# Fitting an antibody to a fimbrial protein

The surface this antibody covers, on a fimbrial protein from Enterobacteriaceae, is a patch of strands bordered by loops rich in aspartate, serine and alanine. The structures here are computed rather than measured, so every effect on binding drawn from them is a prediction.

Target sequence: MNYRTLLRIVAGGLYMLISGTACSSGNGVEIDVSGTVVASGCDVSSTSQSVPVGDFSSATFKSVNDTSAEKELPITLTNCSSDISGAAVTFSGTADADNADLLALSDTSGTGGMASGVGIEILDPNKKPVALNSLSDEIPLTAGDNALTFYLRYKATQIPVSPGNASSIMYFDLVYQ

Starting antibody, heavy and light variable domains: VH: QVQLVQSGAEVKKPGSSVKVSCKASGYTITISSLHWVRQAPGQGLEWMGWINPRVGEKQYNEKFKGRVTITADKSTSTAYMELSSLRSEDTAVYYCARRYNYLGYWGQGTTVTVSS VL: DIQMTQSPSSLSASVGDRVTITCKASQNIDSSLAWYQQKPGKAPKSLISSASYLQSGVPSRFSGSGSGTDFTLTISSLQPEDFATYFCQQSYSLTFTFGQGTKVEIK

Predicted structure:
């Protein structure tokens, strides 16, 4: 069974209300996280979510590759069978033009006013960077319930960073091991 | 086990085209981006481009502008690289590789010889 | 394009020697650098990702360091199976590029 959930990421303070089950306040955006799960003994509980990455100040970014504070991106697995030792994840999307490991911002609402000079970096549960469009290292799983907590942050790709709306879409795929 | 198996060696004339296939087994081709890299005899590695079949994103090396086309067929778990308007300097071994962190798993290579 | 310059282009060494190979990027690539080993007639093998992260199954005598523009691959005690050509590769820009390679030969 293959369902797709779009992941959209919104800077804090510039939330846009969109329809969806995980959507929150005013300018908030639902980040749909979609996945393809190889048939196994785990259920994916969090197939769609909105992740407000938060506000950032352009003054925070003084050099290319400076980063913002991190926000959690949980992927919750339930009812994992004892036969499964781990999972790997791929996040897929449009790569930032200046740093191919980063997710490019995109104007998902069509309202313009986009931030520039940043992309979105993904970190694994050990805070190790995970390149976009690349399979992650295996993350150990235990029987029952597992939270695969990834992290998102902005990373400067050009200086100066121009503030504005920050949104995007990415997809995830899980492979159990 | 994860494997990338490429099509066999080819001999081509200048001006023609070649299409090399790369079939994935174990994990499907949708699980990560798939890259093409070539190596001319006695030379280093040259990146040609990539596709992420999950979302259809592609990137090509500007050097090959207009001559390279990278595609994937998800139903057969097979990627393709087509290089047109072949020249003698296109004689090389052509590799496909999957991104696990970086280019972590490679096909066996396909020798393409361009000669009159 | 980001150019990757390896040094030296070749070297001769004996079993047990410490070998150091450098790679210089034409612009800051953060830590978006990988090292590969290639033996004649074989596809390259990934050794190190993210400048310093050793790949599974790679012996601990291999290590990588650096960030920004200057990167180093070190083999602490060269073994007979380590005679090969080594390549660095950046994945920072949308166009990936390799260094020209460093051939490590038996002295």
């Amino acid at each position: 069974m293959n369902y797709r959930t779009l992941l959209r990421i919104v800077a804090g303070g510039l939330y846009m209300l969109i329809s969806g089950t995980a959507c929150s306040s005013g300018n908030g955006v639902e980040i749909d996280v979609s996945g393809t799960v190889v048939a196994s003994g785990c259920d994916v509980s969090s197939t769609s979510q909105s992740v407000p990455v938060g506000d950032f100040s352009s003054a925070t970014f003084k050099s290319v590759n400076d980063t913002s504070a991190e926000k959690e991106l949980p992927i919750t697995l339930t009812n994992c069978s004892s036969d499964i030792s781990g999972a790997a994840v791929t996040f897929s999307g449009t790569a930032d033009a200046d740093n191919a490991d980063l997710l490019a911002l995109s104007d998902t609402s069509g309202t313009g006013g986009m931030a520039s000079g940043v992309g979105i970096e993904i970190l694994d549960p050990n805070k190790k960077p995970v390149a976009l469009n690349s399979l992650s290292d295996e993350i150990p799983l235990t029987a029952g319930d597992n939270a695969l907590t990834f992290y998102l942050r902005y990373k400067a790709t050009q200086i100066p960073v121009s503030p504005g709306n920050a949104s995007s879409i990415m997809y995830f795929d899980l492979v159990y091991q | 086990q994860v494997q990338l198996v490429q099509s066999g060696a080819e001999v081509k004339k200048p001006g023609s085209s070649v299409k090399v296939s790369c079939k994935a087994s174990g994990y499907t081709i949708t699980i990560s981006s798939l890259h093409w890299v070539r190596q001319a005899p006695g030379q280093g590695l040259e990146w040609m481009g990539w596709i992420n079949p999950r979302v259809g994103e592609k990137q090509y090396n500007e050097k090959f502008k207009g001559r390279v086309t990278i595609t994937a067929d998800k139903s057969t778990s097979t990627a393709y690289m087509e290089l047109s308007s072949l020249r003698s300097e296109d004689t090389a071994v052509y590799y496909c590789a999957r991104r696990y962190n970086y280019l972590g798993y490679w096909g066996q290579g396909t020798t393409v010889t361009v000669s009159s | 394009d980001i150019q990757m310059t390896q040094s030296p282009s070749s070297l001769s060494a004996s079993v047990g020697d410490r070998v150091t190979i450098t790679c210089k990027a034409s612009q800051n690539i953060d830590s978006s650098l990988a090292w590969y080993q290639q033996k004649p007639g074989k596809a390259p093998k990934s050794l190190i990702s993210s400048a310093s992260y050793l790949q599974s199954g790679v012996p601990s005598r291999f290590s990588g360091s650096g960030s920004g523009t200057d990167f180093t691959l070190t083999i602490s005690s060269l073994q007979p199976e380590d005679f090969a050509t080594y390549f660095c590769q950046q994945s920072y820009s949308l166009t990936f590029t390799f260094g020209q390679g460093t051939k490590v030969e038996i002295k």

Numbering runs sequentially along each chain and follows no antibody scheme. Each step makes replacements in the template, the best design so far.

## Around the heavy-chain loops

Step 1. Heavy-chain Y27 touches target L135, V175 and Q177, and heavy-chain I31 meets T90 and V175. Light-chain L94 rests on target A97 and A100, while light-chain N28 has no steady partner. What follows from heavy-chain Y27->E and I31->Q with light-chain N28->L and L94->F?

Prediction: The variant is a far poorer predicted binder, with no reliable placement on the target. Polar side chains may suit the nonpolar V175 badly.

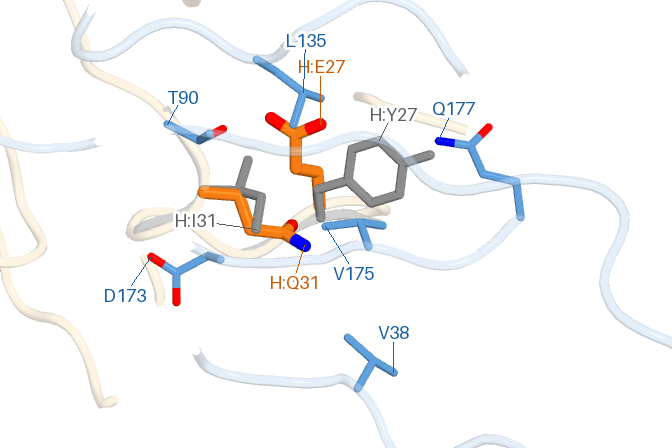
Heavy-chain Y27->E and I31->Q are overlaid on the template's pose near target T90, L135 and V175, with old side chains gray, new ones orange and target residues blue. In every panel, a dashed line is a polar contact in that particular model; the text follows the consensus of the predictions, so the two can differ.

Step 2. Heavy-chain S32 lies against target S134, and heavy-chain N101 hydrogen-bonds to S134, L135 and D137. How do S32->T and N101->H fare?

Prediction: They are expected to hurt greatly, and the new contacts are uncertain. Added bulk may crowd this target loop.

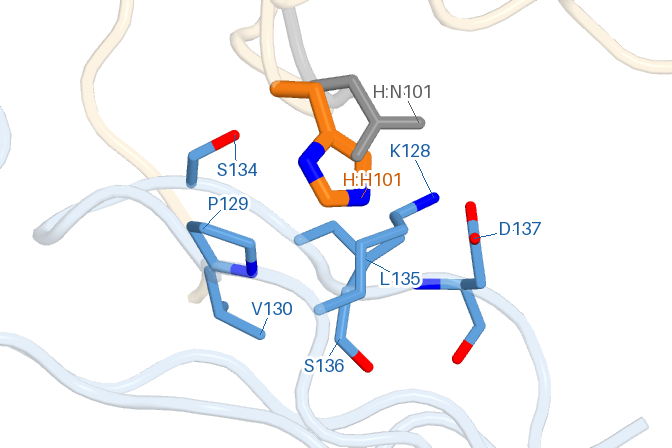
Heavy-chain N101->H appears beside target S134, L135 and D137.

Step 3. Heavy-chain S33 hydrogen-bonds to the backbone of target N133, heavy-chain R54 forms a salt bridge with D173, and heavy-chain Y102 lacks a steady contact. Light-chain Y92 meets target N99 and A100. What about heavy-chain S33->R, R54->S and Y102->W with light-chain Y92->V?

Prediction: This design is much less likely to bind, by the model. No convincing complex emerges, perhaps because serine cannot keep the salt bridge and arginine overfills position 33.

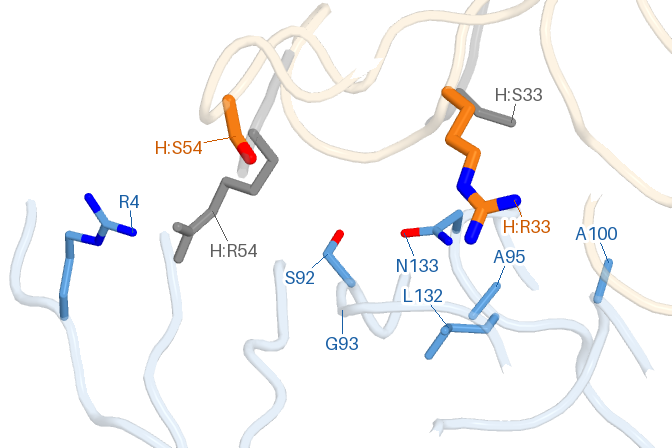
Heavy-chain S33->R and R54->S are overlaid on the template's pose near target S92 and N133.

Step 4. Light-chain D30 forms a salt bridge with target K155. Suppose light-chain D30->H and N28->R join heavy-chain S32->V and R54->N, at the contacts with target S134 and D173. What happens?

Prediction: The set is predicted to diminish binding sharply. The pose is uncertain, but removing the charged partners of two salt bridges is a plausible cause.

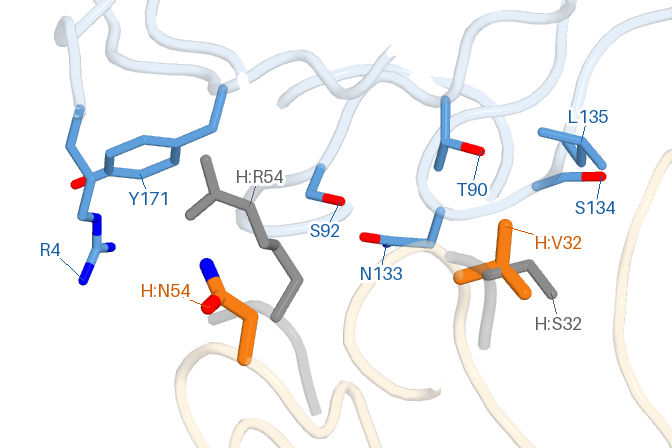
Heavy-chain S32->V and R54->N are overlaid on the template's pose near target S134 and Y171.

Step 5. Heavy-chain N52 hydrogen-bonds to target S92 and N133, while light-chain Y53 grazes K128 and D137. What do N52->R and Y53->L do?

Prediction: The variant is predicted to bind far more weakly and finds no dependable pose. Arginine may be too long for the space beside target N133.

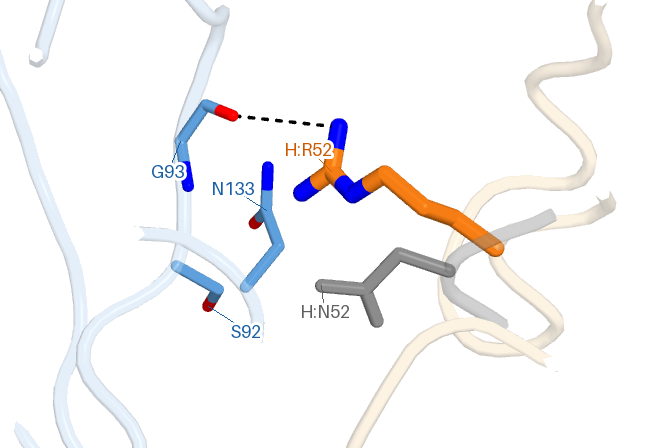
Heavy-chain N52->R is shown with target S92, G93 and N133.

Step 6. Light-chain S91 only brushes target A100 and D101. What if S91->V accompanies heavy-chain N52->Q, which lengthens the amide facing target S92 and N133?

Prediction: The pair is expected to hurt badly, leaving no trustworthy contacts to inspect. Even one extra carbon may misplace the amide, though the valine could share the blame.

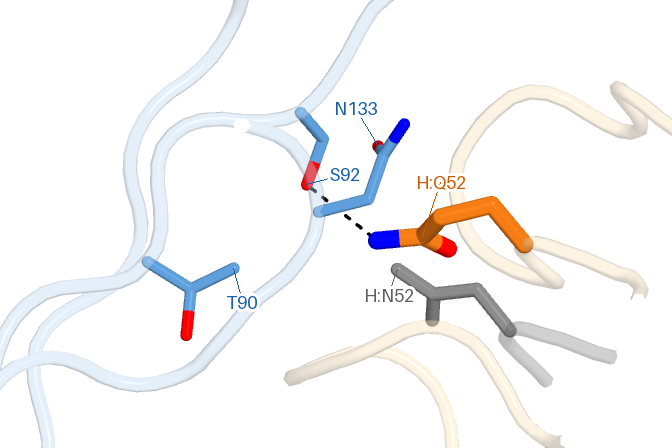
Heavy-chain N52->Q is shown with target T90, S92 and N133.

Step 7. Heavy-chain R54 and Y100 meet target D173 and L135, respectively; light-chain D30 pairs with K155, and light-chain Y53 skims K128. Where do heavy-chain R54->Y and Y100->R with light-chain D30->R and Y53->L lead?

Prediction: They give a much poorer predicted binder that cannot be placed with confidence. Two salt bridges are presumably lost, and target K155 may repel the arginine at light-chain position 30.

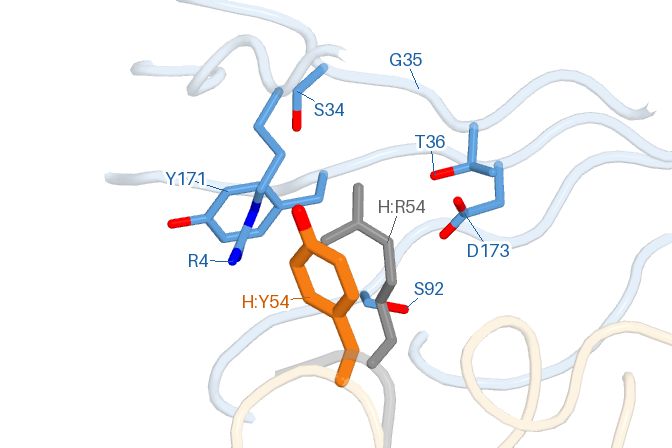
Heavy-chain R54->Y is overlaid on the template's pose near target S92, Y171 and D173.

## The light-chain rim

Step 8. The template is still the starting design, with light-chain Y53 loosely beside target K128 and D137, and light-chain L94 on A97 and A100. What comes of Y53->Q and L94->V?

Prediction: Binding is expected to stay about the same, and neither replacement is kept. The glutamine hydrogen-bonds to target K128 and D137, while the valine retains only A100. The changes may offset each other, or each may matter little.

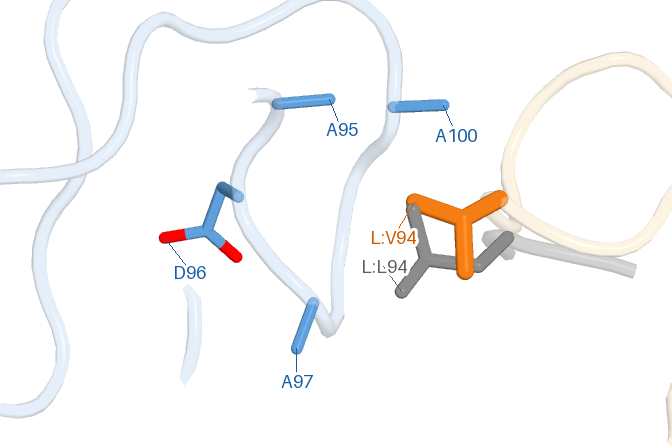
Light-chain L94->V appears beside target A97 and A100.

Step 9. Heavy-chain Y27->F removes a hydroxyl from the residue bonded to target Q177. How does it fare with light-chain Y53->W, S91->L and L94->Q, at positions beside target K128, D101 and A97, respectively?

Prediction: Predicted binding is essentially unchanged, so the template stays. Light-chain W53 now leans on target K128 and light-chain F96 on A100, while the new leucine only grazes D101. Heavy-chain F27 and light-chain Q94 hold no steady contacts, and heavy-chain N101 loses its hydrogen bonds. Gains and losses seem to balance.

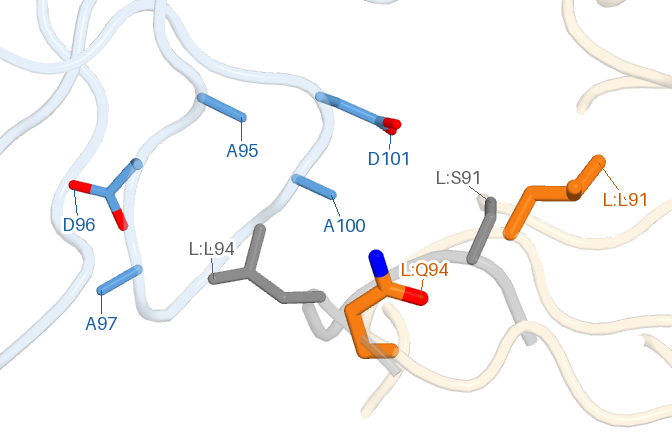
Light-chain S91->L and L94->Q are shown with target A97, A100 and D101.

## The target loops around N133 and A95

Step 10. Heavy-chain S32 and S33 sit against target S134 and N133. What is the effect of S32->Q and S33->T?

Prediction: Binding becomes far less likely, by the model, and no clear pose forms. Every variant enlarging either serine has fared badly, which suggests a tight fit, although neither is changed alone.

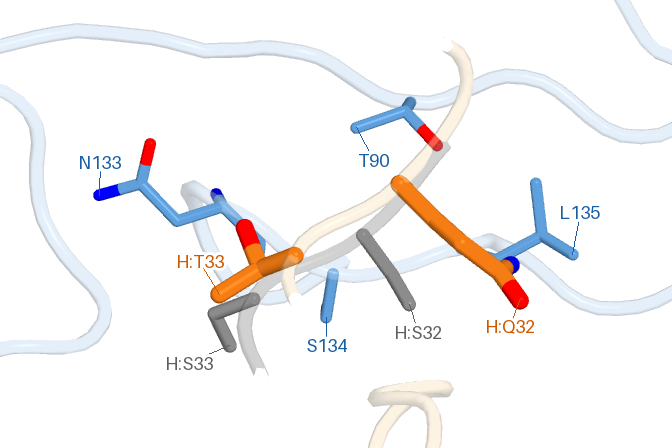
Heavy-chain S32->Q and S33->T appear beside target N133 and S134.

Step 11. Heavy-chain N52 bonds to target S92 and N133, and light-chain L94 covers A97 and A100. What happens with N52->L and L94->Q?

Prediction: The design is predicted to bind much more weakly. The leucine touches target N133 without hydrogen bonds, and the glutamine bonds to the backbone of A95 and D96. Heavy-chain R54 and V55 lose their packing against target S92, as does heavy-chain E57 against T94. Since step 9 tolerates L94->Q, leucine disturbing its loop is the likelier cause.

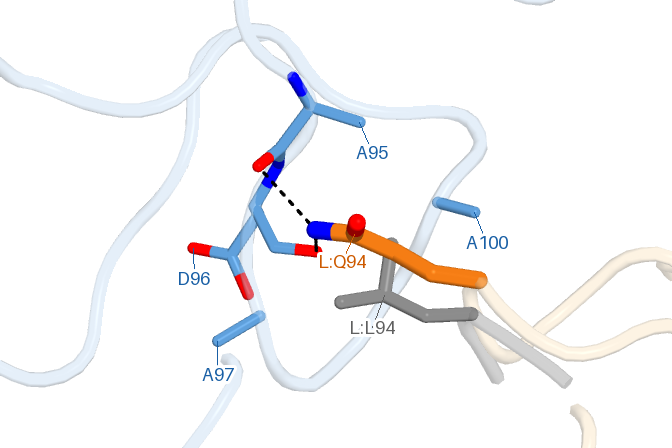
Light-chain L94->Q is shown with target A95, D96, A97 and A100.

Step 12. Heavy-chain E57 touches and hydrogen-bonds to target T94, and heavy-chain Y100 rests on L135. What should we expect from E57->Q and Y100->M?

Prediction: The pair is expected to help, and both enter the template. Methionine keeps the L135 contact, while glutamine lies against target T94 and A95 and bonds to the A95 backbone. Heavy-chain N52 trades its bond to target S92 for one to the G93 backbone, and some nearby packing is lost. A neutral amide may suit this aspartate-rich loop better than another negative charge.

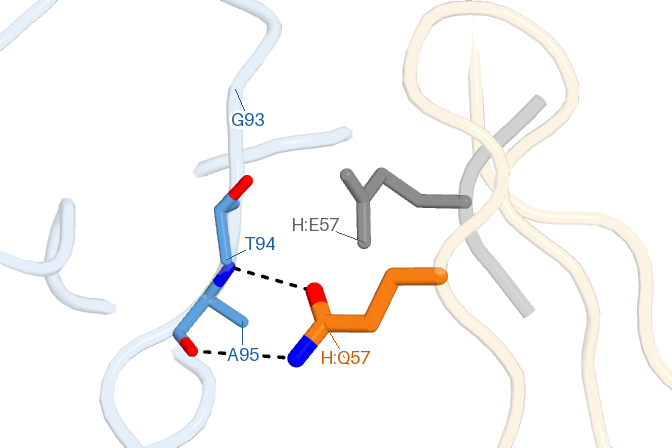
Heavy-chain E57->Q appears beside target G93, T94 and A95.

## Across both chains

Step 13. In the new template, light-chain D30 touches target N65 and pairs with K155, while light-chain S91 skims A100 and D101. How do D30->N and S91->F turn out?

Prediction: They are predicted to diminish binding greatly and are dropped. The pose is unreliable, but the lost charge, the bulky ring or both could be responsible.

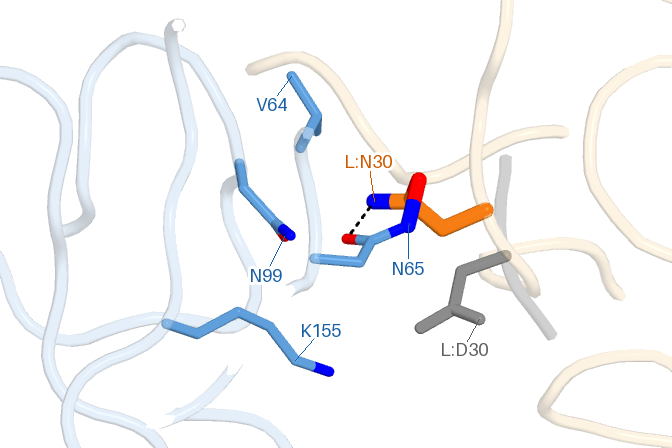
Light-chain D30->N is shown with target N65 and K155.

Step 14. Heavy-chain K58 has no steady partner, and heavy-chain N101 makes a backbone hydrogen bond to target S134. What do K58->I and N101->Q bring?

Prediction: This is a better predicted binder, and it becomes the template. The isoleucine makes no steady contact, but the glutamine reaches target V130 and S136 and bonds to the backbone of A131 and L135. Heavy-chain N52 returns from target G93 to S92. Glutamine's longer reach may explain the gain, though the two replacements are not tested separately.

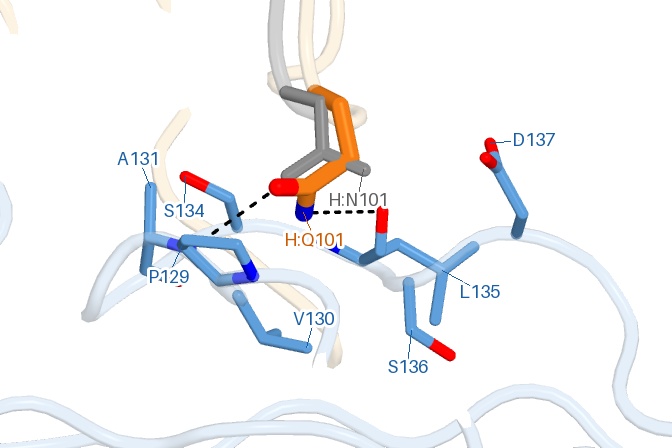
Heavy-chain N101->Q appears among target V130, A131, L135 and S136.

Step 15. Heavy-chain N52 bonds to target S92 and N133. Light-chain S32 bonds to target D101, light-chain S93 grazes A100, and light-chain L94 covers A97 and A100. What results from heavy-chain N52->V with light-chain S32->H, S93->G and L94->P?

Prediction: The set is predicted to boost binding, and all four are kept. Valine rests on target N133, and histidine adds packing to the hydrogen bond with D101. Glycine and proline touch only lightly, but light-chain F96 now meets target A100. Heavy-chain Q101 loses target V130, among other small losses. Compact valine may fit where longer side chains do not, and the light-chain loop may settle differently, but no single replacement can take the credit.

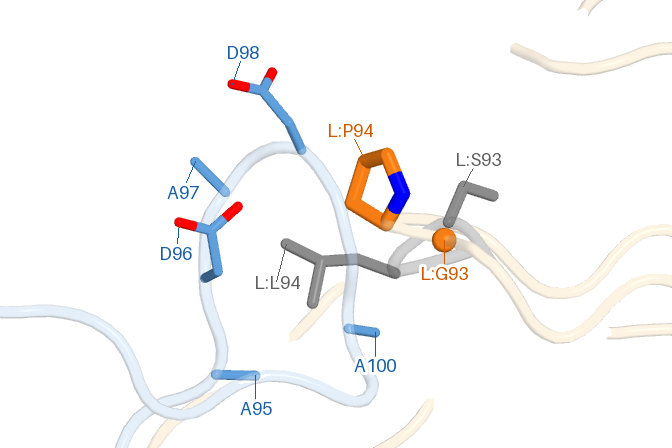
Light-chain S93->G and L94->P are shown with target A97, D98 and A100.

## The whole interface

The best design overall, predicted to bind far more tightly than the start: VH: QVQLVQSGAEVKKPGSSVKVSCKASGYTITISSLHWVRQAPGQGLEWMGWIVPRVGQIQYNEKFKGRVTITADKSTSTAYMELSSLRSEDTAVYYCARRMQYLGYWGQGTTVTVSS VL: DIQMTQSPSSLSASVGDRVTITCKASQNIDSHLAWYQQKPGKAPKSLISSASYLQSGVPSRFSGSGSGTDFTLTISSLQPEDFATYFCQQSYGPTFTFGQGTKVEIK

It carries heavy-chain N52->V, E57->Q, K58->I, Y100->M and N101->Q, with light-chain S32->H, S93->G and L94->P.

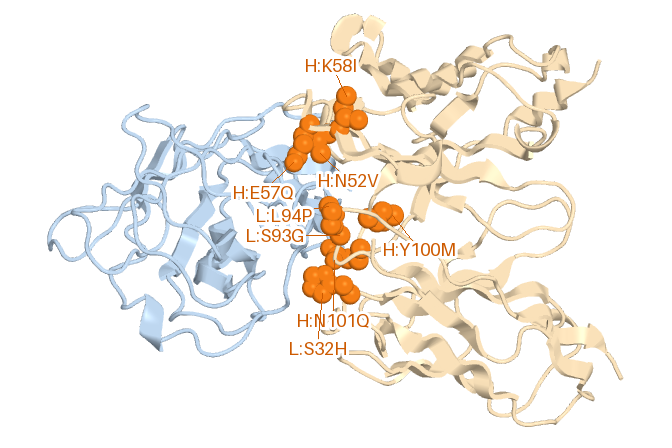
The final complex shows the target in pale blue and the antibody in pale orange, with side chains that differ from the start as orange spheres.

What does this target want? The predictions favor three salt bridges: heavy-chain R54 to target D173, heavy-chain R99 to D101, and light-chain D30 to K155. They favor small heavy-chain residues at 32, 33 and 52 against target N133 and S134, with heavy-chain Y27 and I31 offering nonpolar surface to V175.

Along the target's acidic loop, the favored design places a neutral amide at heavy-chain 57 and rings at light-chain 32, 92 and 96. Light-chain 53 and 94 appear more forgiving. Judging from replacements made in groups, the predictions advise against removing salt-bridge charges, enlarging heavy-chain S32 or S33, or putting a long side chain at heavy-chain 52.